Our target was a TIGR02450 family Trp-rich protein from Burkholderiales, or possibly one domain of it: MSATQMSFDAMSSKDKNLLSPKKLLLSKWTAVKPSHKRKHFLVSKVILPELPEAAIEFVELEAVFDQHSQIIPWRELKNTEVWLQGWV

Our starting design was a 90-residue minibinder: DDEIDEYFKALIIMVEQMIKIVEKNPKLKKELEEVLKLLKKGKKSKSKKEKLKIVNYLLKQTKKFMKQPEIRQSMKNMKQLLEEAKKLLQ

Folding the sequences together gives this model.
């Protein structure tokens, strides 16, 4: 495998489990089944919990085409049937 | 074309969000507002050469902004997008 392919393989389920939700801000995502021309997305906000010790649970995911945003549990980004990391 | 325009839209979204993050830091906010002006100029430009000059300038500026902890990761993500836009413009 090339160095690029090895980096992709290293980002399998194990590497995704090591990603911090704080590092998701402005990360790029592709919808596997786009609707309303909403194919490419950015995490536009990482929603901080009210209690400082509580875990981060939610992000805002924003479509680039029309800036439509939705709040999702950040763990949904792990579901490769719905979301691909990066813009493809 | 439509692909380059999408990158500039995304870069504008990124900078607008970083401006909100640094709202209480007026010097950094002003610097990011200048970045936003350049991105809007680049998006409106019909010149691939001008778009590329703007992208290259902003890539150099990312080093400065990465020193700011509150936007460091956001700026890493923006740098990735700028590098991809650069490849499309070359």

The site combined target strands, carrying L26, K28, H40 and L42, with loops carrying L25, V64, F65 and W87. Binder helix 1 ran from H40, V64 and W87 across to L26, while helix 4 lay along the stretch from K23 to K28. Every structure here was modelled, and every verdict on binding was a prediction from those models, not a measurement. Each trial mutated the best design so far, the incumbent.

Trial 1 made S74Y in helix 4, where the serine rested against target L26. The mutation was predicted to be strongly deleterious. No reliable binding pose emerged, perhaps because the ring needed more room than this spot offered.

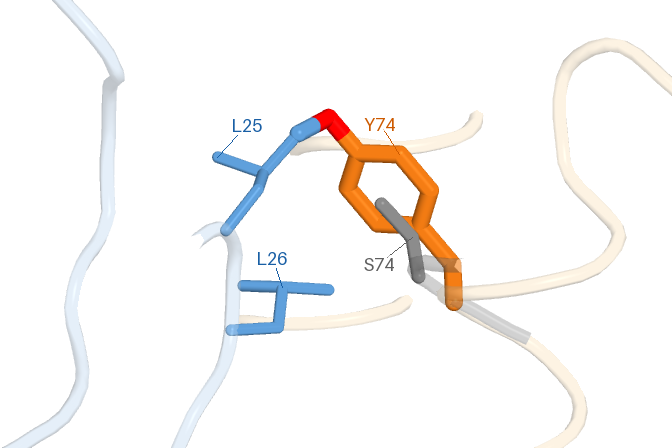
S74Y is shown near target L25 and L26, with the old side chain gray, the new one orange and target residues blue. These views use one predicted model apiece and draw its polar contacts as dashes; some don't hold up in repeat predictions, and the text doesn't count them.

Trial 2 was E6W+L81D. Binder E6 hydrogen-bonded to target H40 and touched V64 and W87, while binder L81 lay against target K28 and W87. The pair was expected to hurt badly. The binder could not be placed with confidence, and either the added bulk or a charge replacing leucine could have been responsible.

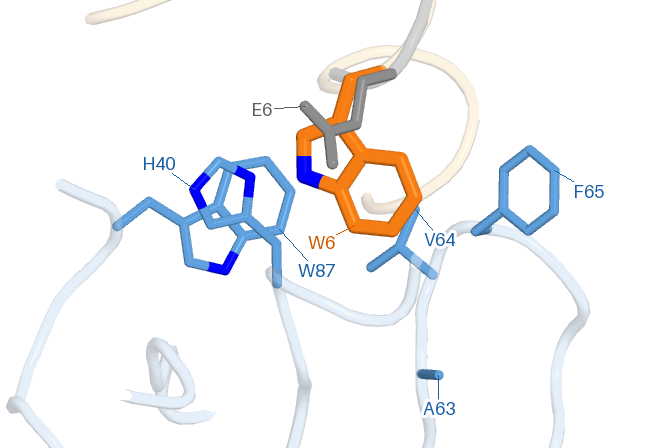
E6W is overlaid on the earlier pose, near target H40, V64 and W87.

In trial 3, A10L+I21Y changed an alanine nestled against target V64 and W87 and an isoleucine that grazed target L25. The change was predicted to be sharply deleterious. Without a dependable pose, crowding at position 10 was only a plausible guess.

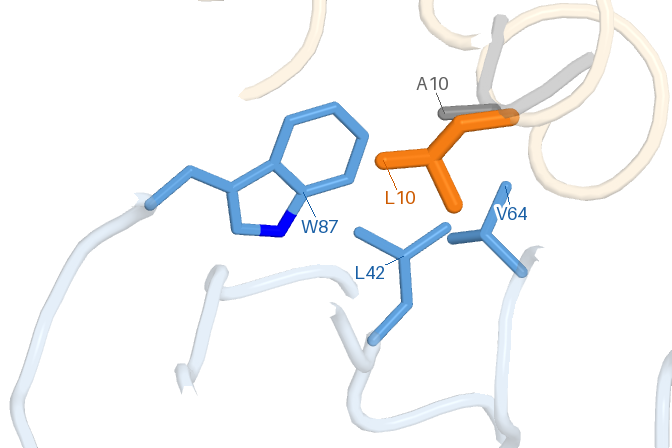
A10L is overlaid on the earlier pose, beside target L42, V64 and W87.

Trial 4, Y7V+S74Y, altered binder residues that touched target W87 and L26, respectively. This was expected to hurt greatly, and the pose was uncertain. Since S74Y had done as much alone, we learned little about valine at position 7.

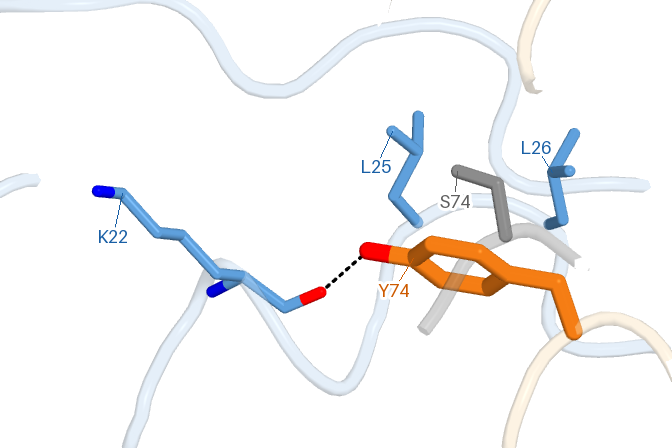
S74Y appears with target K22, L25 and L26.

Trial 5 made M18L+M78V. Binder M18 only brushed target L26, and binder M78 had no lasting contact with the target. The pair was predicted to be beneficial and became part of the incumbent. L18 now sat against target L26, V78 grazed it, and binder K9 gained a hydrogen bond to the backbone of target F65. Less flexible, branched side chains may have settled the helices around L26, though neither mutation was tested alone.

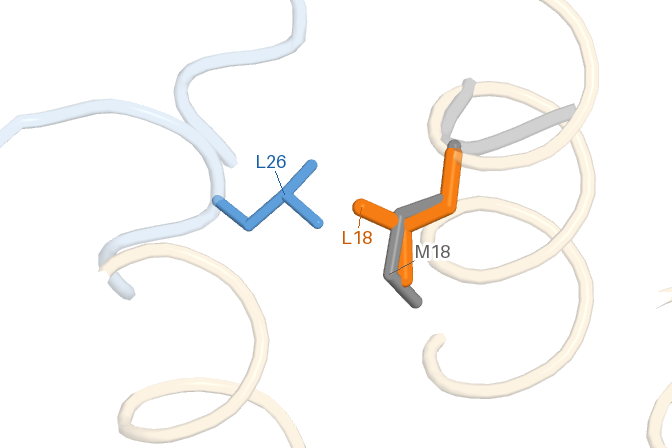
M18L is shown beside target L26.

Trial 6 tested A10M, at the alanine facing target V64 and W87. It was expected to hurt severely. No convincing complex formed in the model, suggesting that even a flexible side chain was too large for the space a methyl group had filled.

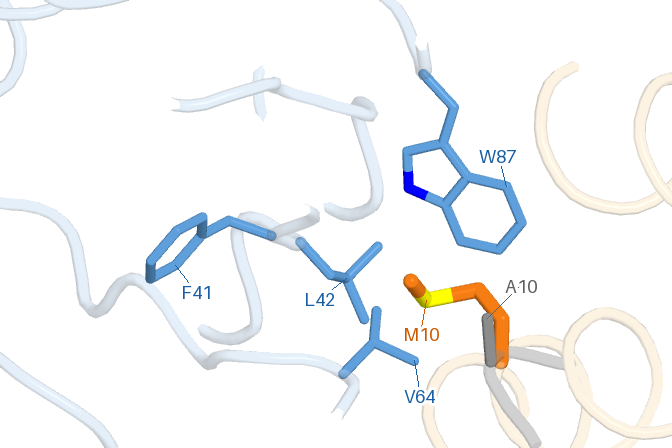
A10M appears among target F41, L42, V64 and W87.

Trial 7 was M14V+I21F. The methionine spanned target L26 and L42, and the isoleucine lightly touched target L25. Together the mutations were predicted to be highly deleterious, leaving the pose unresolved. Valine may have been too short to bridge the leucines, or the new ring may have interfered.

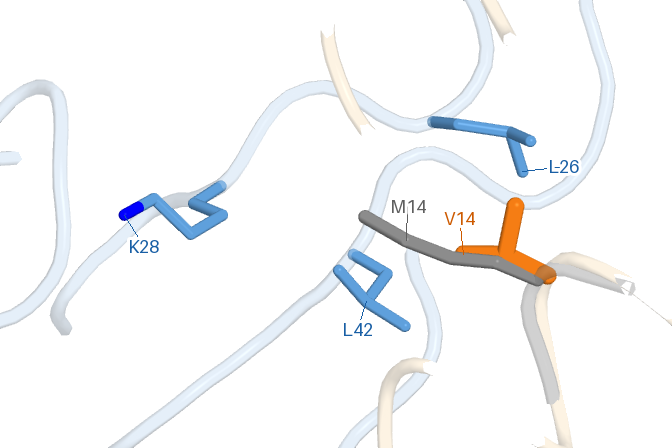
M14V is overlaid on the earlier pose, with target L26, K28 and L42.

In trial 8, V15A+S74P replaced a valine with no persistent target contact and the serine against target L26. The combination was expected to help, and both mutations were carried forward. A15 stayed off the interface, P74 touched both L25 and L26 of the target, and binder N77 gained contact with target S27. Compact, nonpolar proline plausibly suited these leucines where tyrosine was too bulky, although V15A may have contributed.

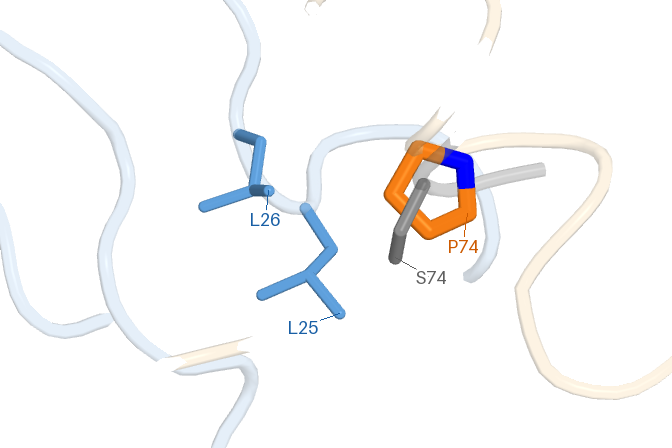
S74P is shown with target L25 and L26.

Trial 9 made A85F, at a helix 4 position without regular target contact. It was predicted to be beneficial and joined the incumbent. The phenylalanine made no steady contact either, and binder I13 lost one with target Q67, so the contacts did not explain the gain.

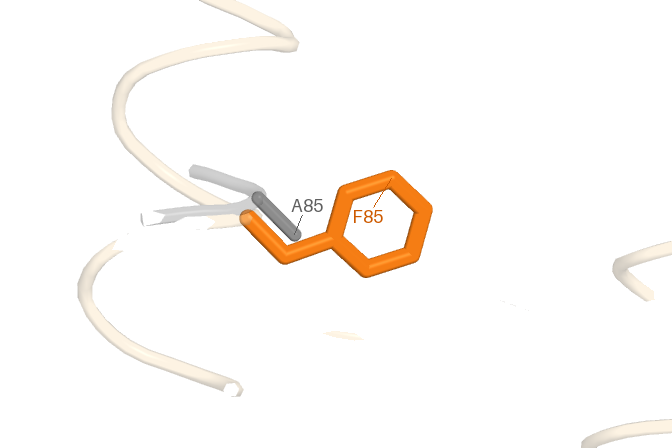
A85F is shown with no target residue close enough to draw.

Trial 10, E6L+A10L, changed the glutamate bonded to target H40 and the alanine that shared target V64 and W87 with it. The mutations were expected to hurt heavily. No trustworthy pose remained, possibly because a lost hydrogen bond compounded crowding at position 10.

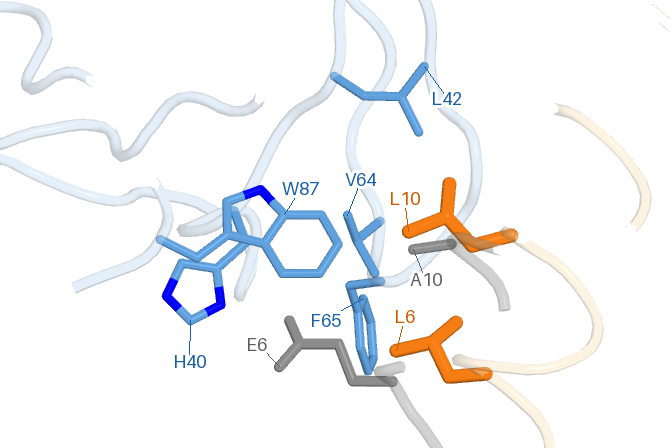
E6L+A10L appears with target H40, L42, V64 and W87.

Trial 11 made E6D alone, at the residue touching target H40, V64 and W87. This was predicted to be strongly deleterious. Aspartate kept only the V64 contact, losing both the H40 hydrogen bond and the contact with W87. With the charge unchanged, the likely cause was reach: aspartate was one methylene shorter.

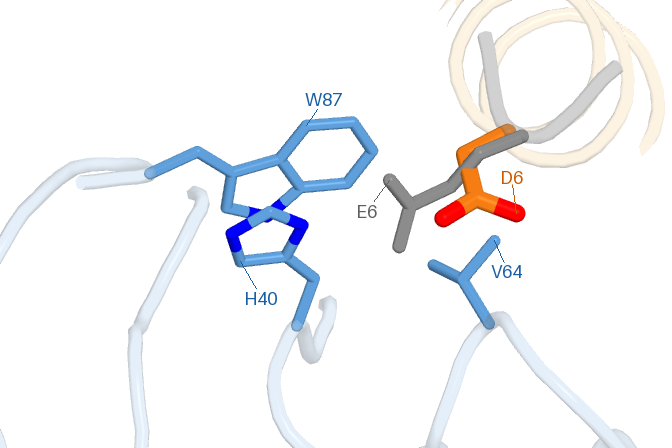
E6D is shown near target H40, V64 and W87.

Trial 12 was E6H+E84Q, replacing the hydrogen-bond partner of target H40 and the salt-bridge partner of target K28. The pair was expected to hurt. Histidine preserved the hydrogen bond and the packing, and binder I21 gained contact with target L25, but Q84 scarcely reached target K28. The lost salt bridge was a reasonable suspect, though histidine could have carried its own cost.

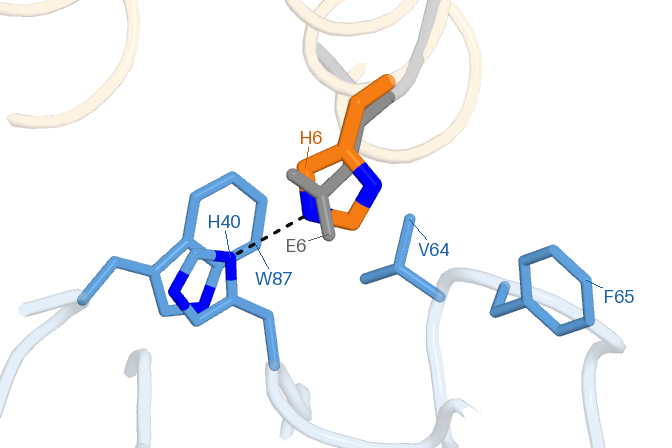
E6H appears beside target H40, V64, F65 and W87.

In trial 13, Y7Q+L81Q changed two binder residues lying against target W87, the leucine also touching K28. Their replacement was predicted to be deleterious. Q7 only skimmed W87, Q81 left it while hydrogen-bonding to K28, and binder E6 lost contact with target V64. A new polar bond apparently could not repay the loss of nonpolar cover on the tryptophan.

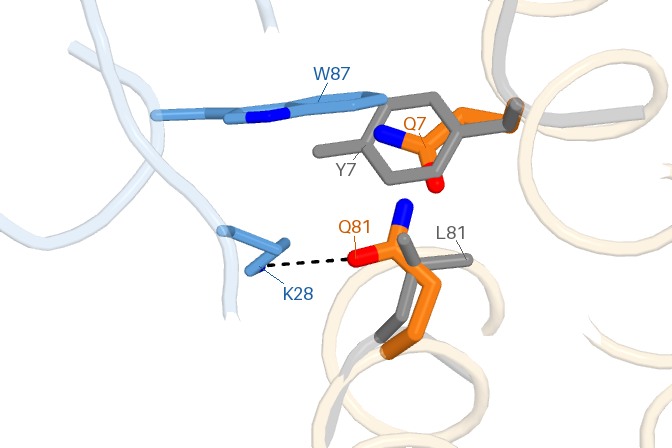
Y7Q+L81Q is shown with target K28 and W87.

Trial 14 made E6W+Q73R, at the glutamate bonded to target H40 and a glutamine resting on target K23. It was expected to hurt a great deal, and the binder's placement was unreliable. Tryptophan may have crowded the site, while arginine may have been repelled by the lysine.

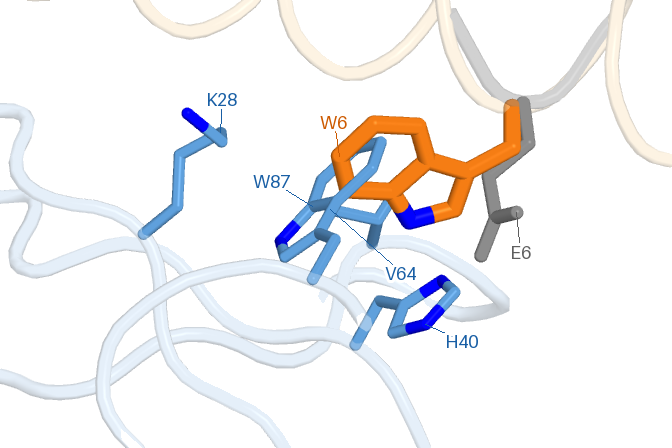
E6W is overlaid on the earlier pose, among target K28, H40, V64 and W87.

Trial 15 tested N77E. The asparagine hydrogen-bonded to the backbone of target L25 and touched L26 and S27. The mutation was predicted to be neutral, so the incumbent stayed. E77 kept the packing and exchanged the backbone bond for a salt bridge to target K28, while binder E84 lost its own bridge to that lysine. The gains and losses seemed to cancel.

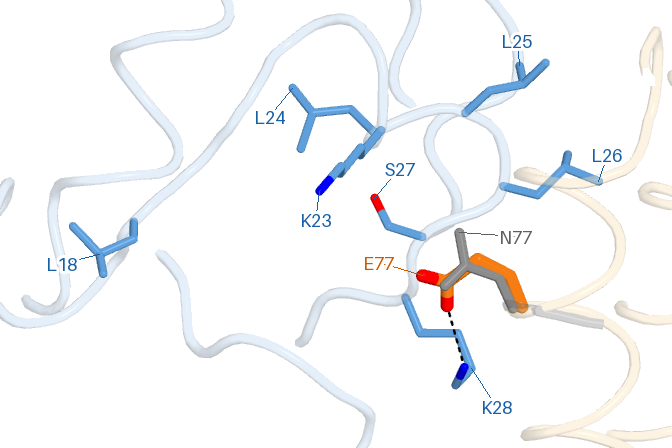
N77E appears alongside the target stretch from K23 to K28.

In trial 16, E6R+A10P replaced the glutamate hydrogen-bonded to target H40 and the alanine tucked against target V64 and W87. The combination was expected to hurt badly. The model gave no dependable pose. Arginine's extra length and reversed charge may have suited H40 poorly, or proline may have disrupted the backbone hydrogen bonds of helix 1.

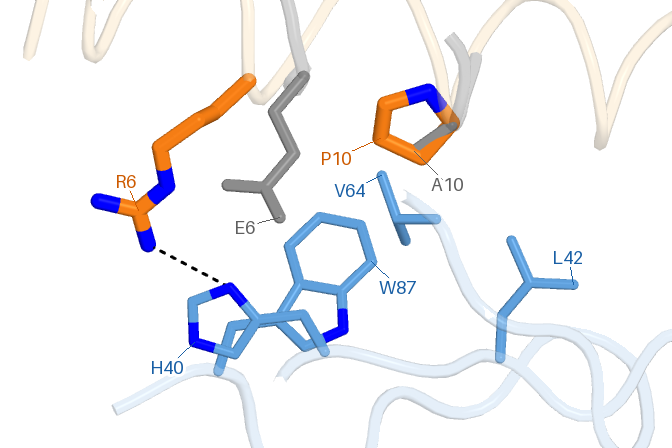
E6R+A10P is shown with target H40, L42, V64 and W87.

Trial 17 was K9R+I13Y. The lysine hydrogen-bonded to the backbone of target F65, and the isoleucine lay against target L42 and E62. The pair was predicted to be severely deleterious. Y13 touched target L42, S44 and E62 and hydrogen-bonded to E62, but R9 merely brushed target V64 and F65, and binder Q17 lost contact with target S44. The missing backbone bond, or tyrosine displacing Q17, may have outweighed the new contacts.

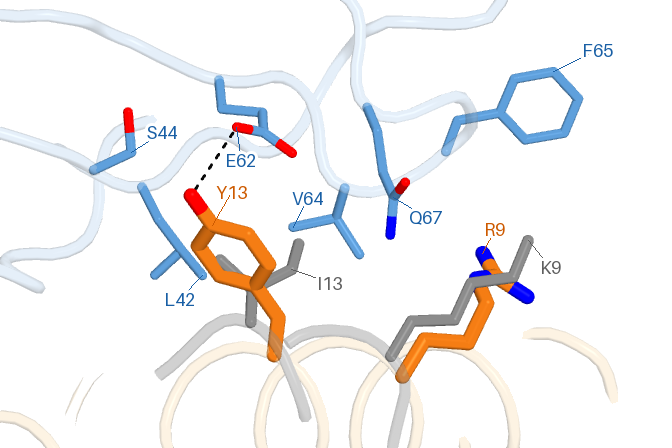
K9R+I13Y appears among target L42, S44, E62, V64 and F65.

The best design overall carried V15A+M18L+S74P+M78V+A85F, had a confidently modelled interface, and was predicted to bind far better than the start: DDEIDEYFKALIIMAEQLIKIVEKNPKLKKELEEVLKLLKKGKKSKSKKEKLKIVNYLLKQTKKFMKQPEIRQPMKNVKQLLEEFKKLLQ

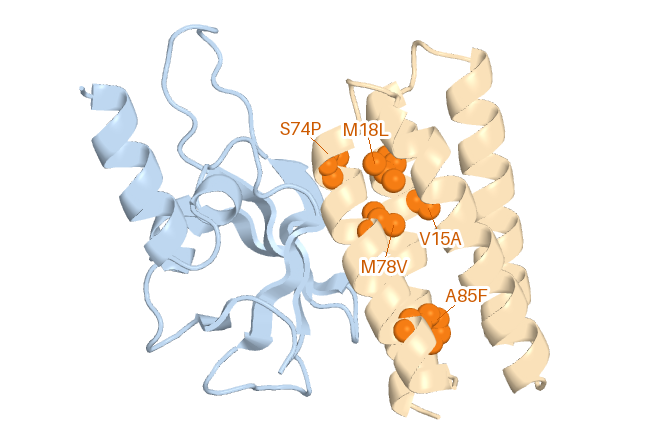
The whole final complex is shown with the target pale blue, the binder pale orange and the side chains that differ from the start as orange spheres.

So what did this target want from a binder? On helix 1, the predictions favored glutamate at position 6, long enough to hydrogen-bond to target H40, and a small alanine at position 10 against target V64 and W87. They also favored keeping binder K9 for the backbone of target F65, and nonpolar binder I13 and M14 over target L42, though those positions were only changed in pairs.

Other paired mutations pointed to large hydrophobic side chains at binder positions 7 and 81 to cover target W87, leucine at 18 and compact proline at 74 around target L26, and an acidic partner for target K28, supplied by binder E84. Position 77 accepted asparagine or glutamate, and phenylalanine at 85 was favored for reasons the contacts did not reveal. The predictions argued against bulk at position 10, tyrosine at 74, a shorter or much larger side chain at 6, and trading the nonpolar cover on target W87 for polar groups.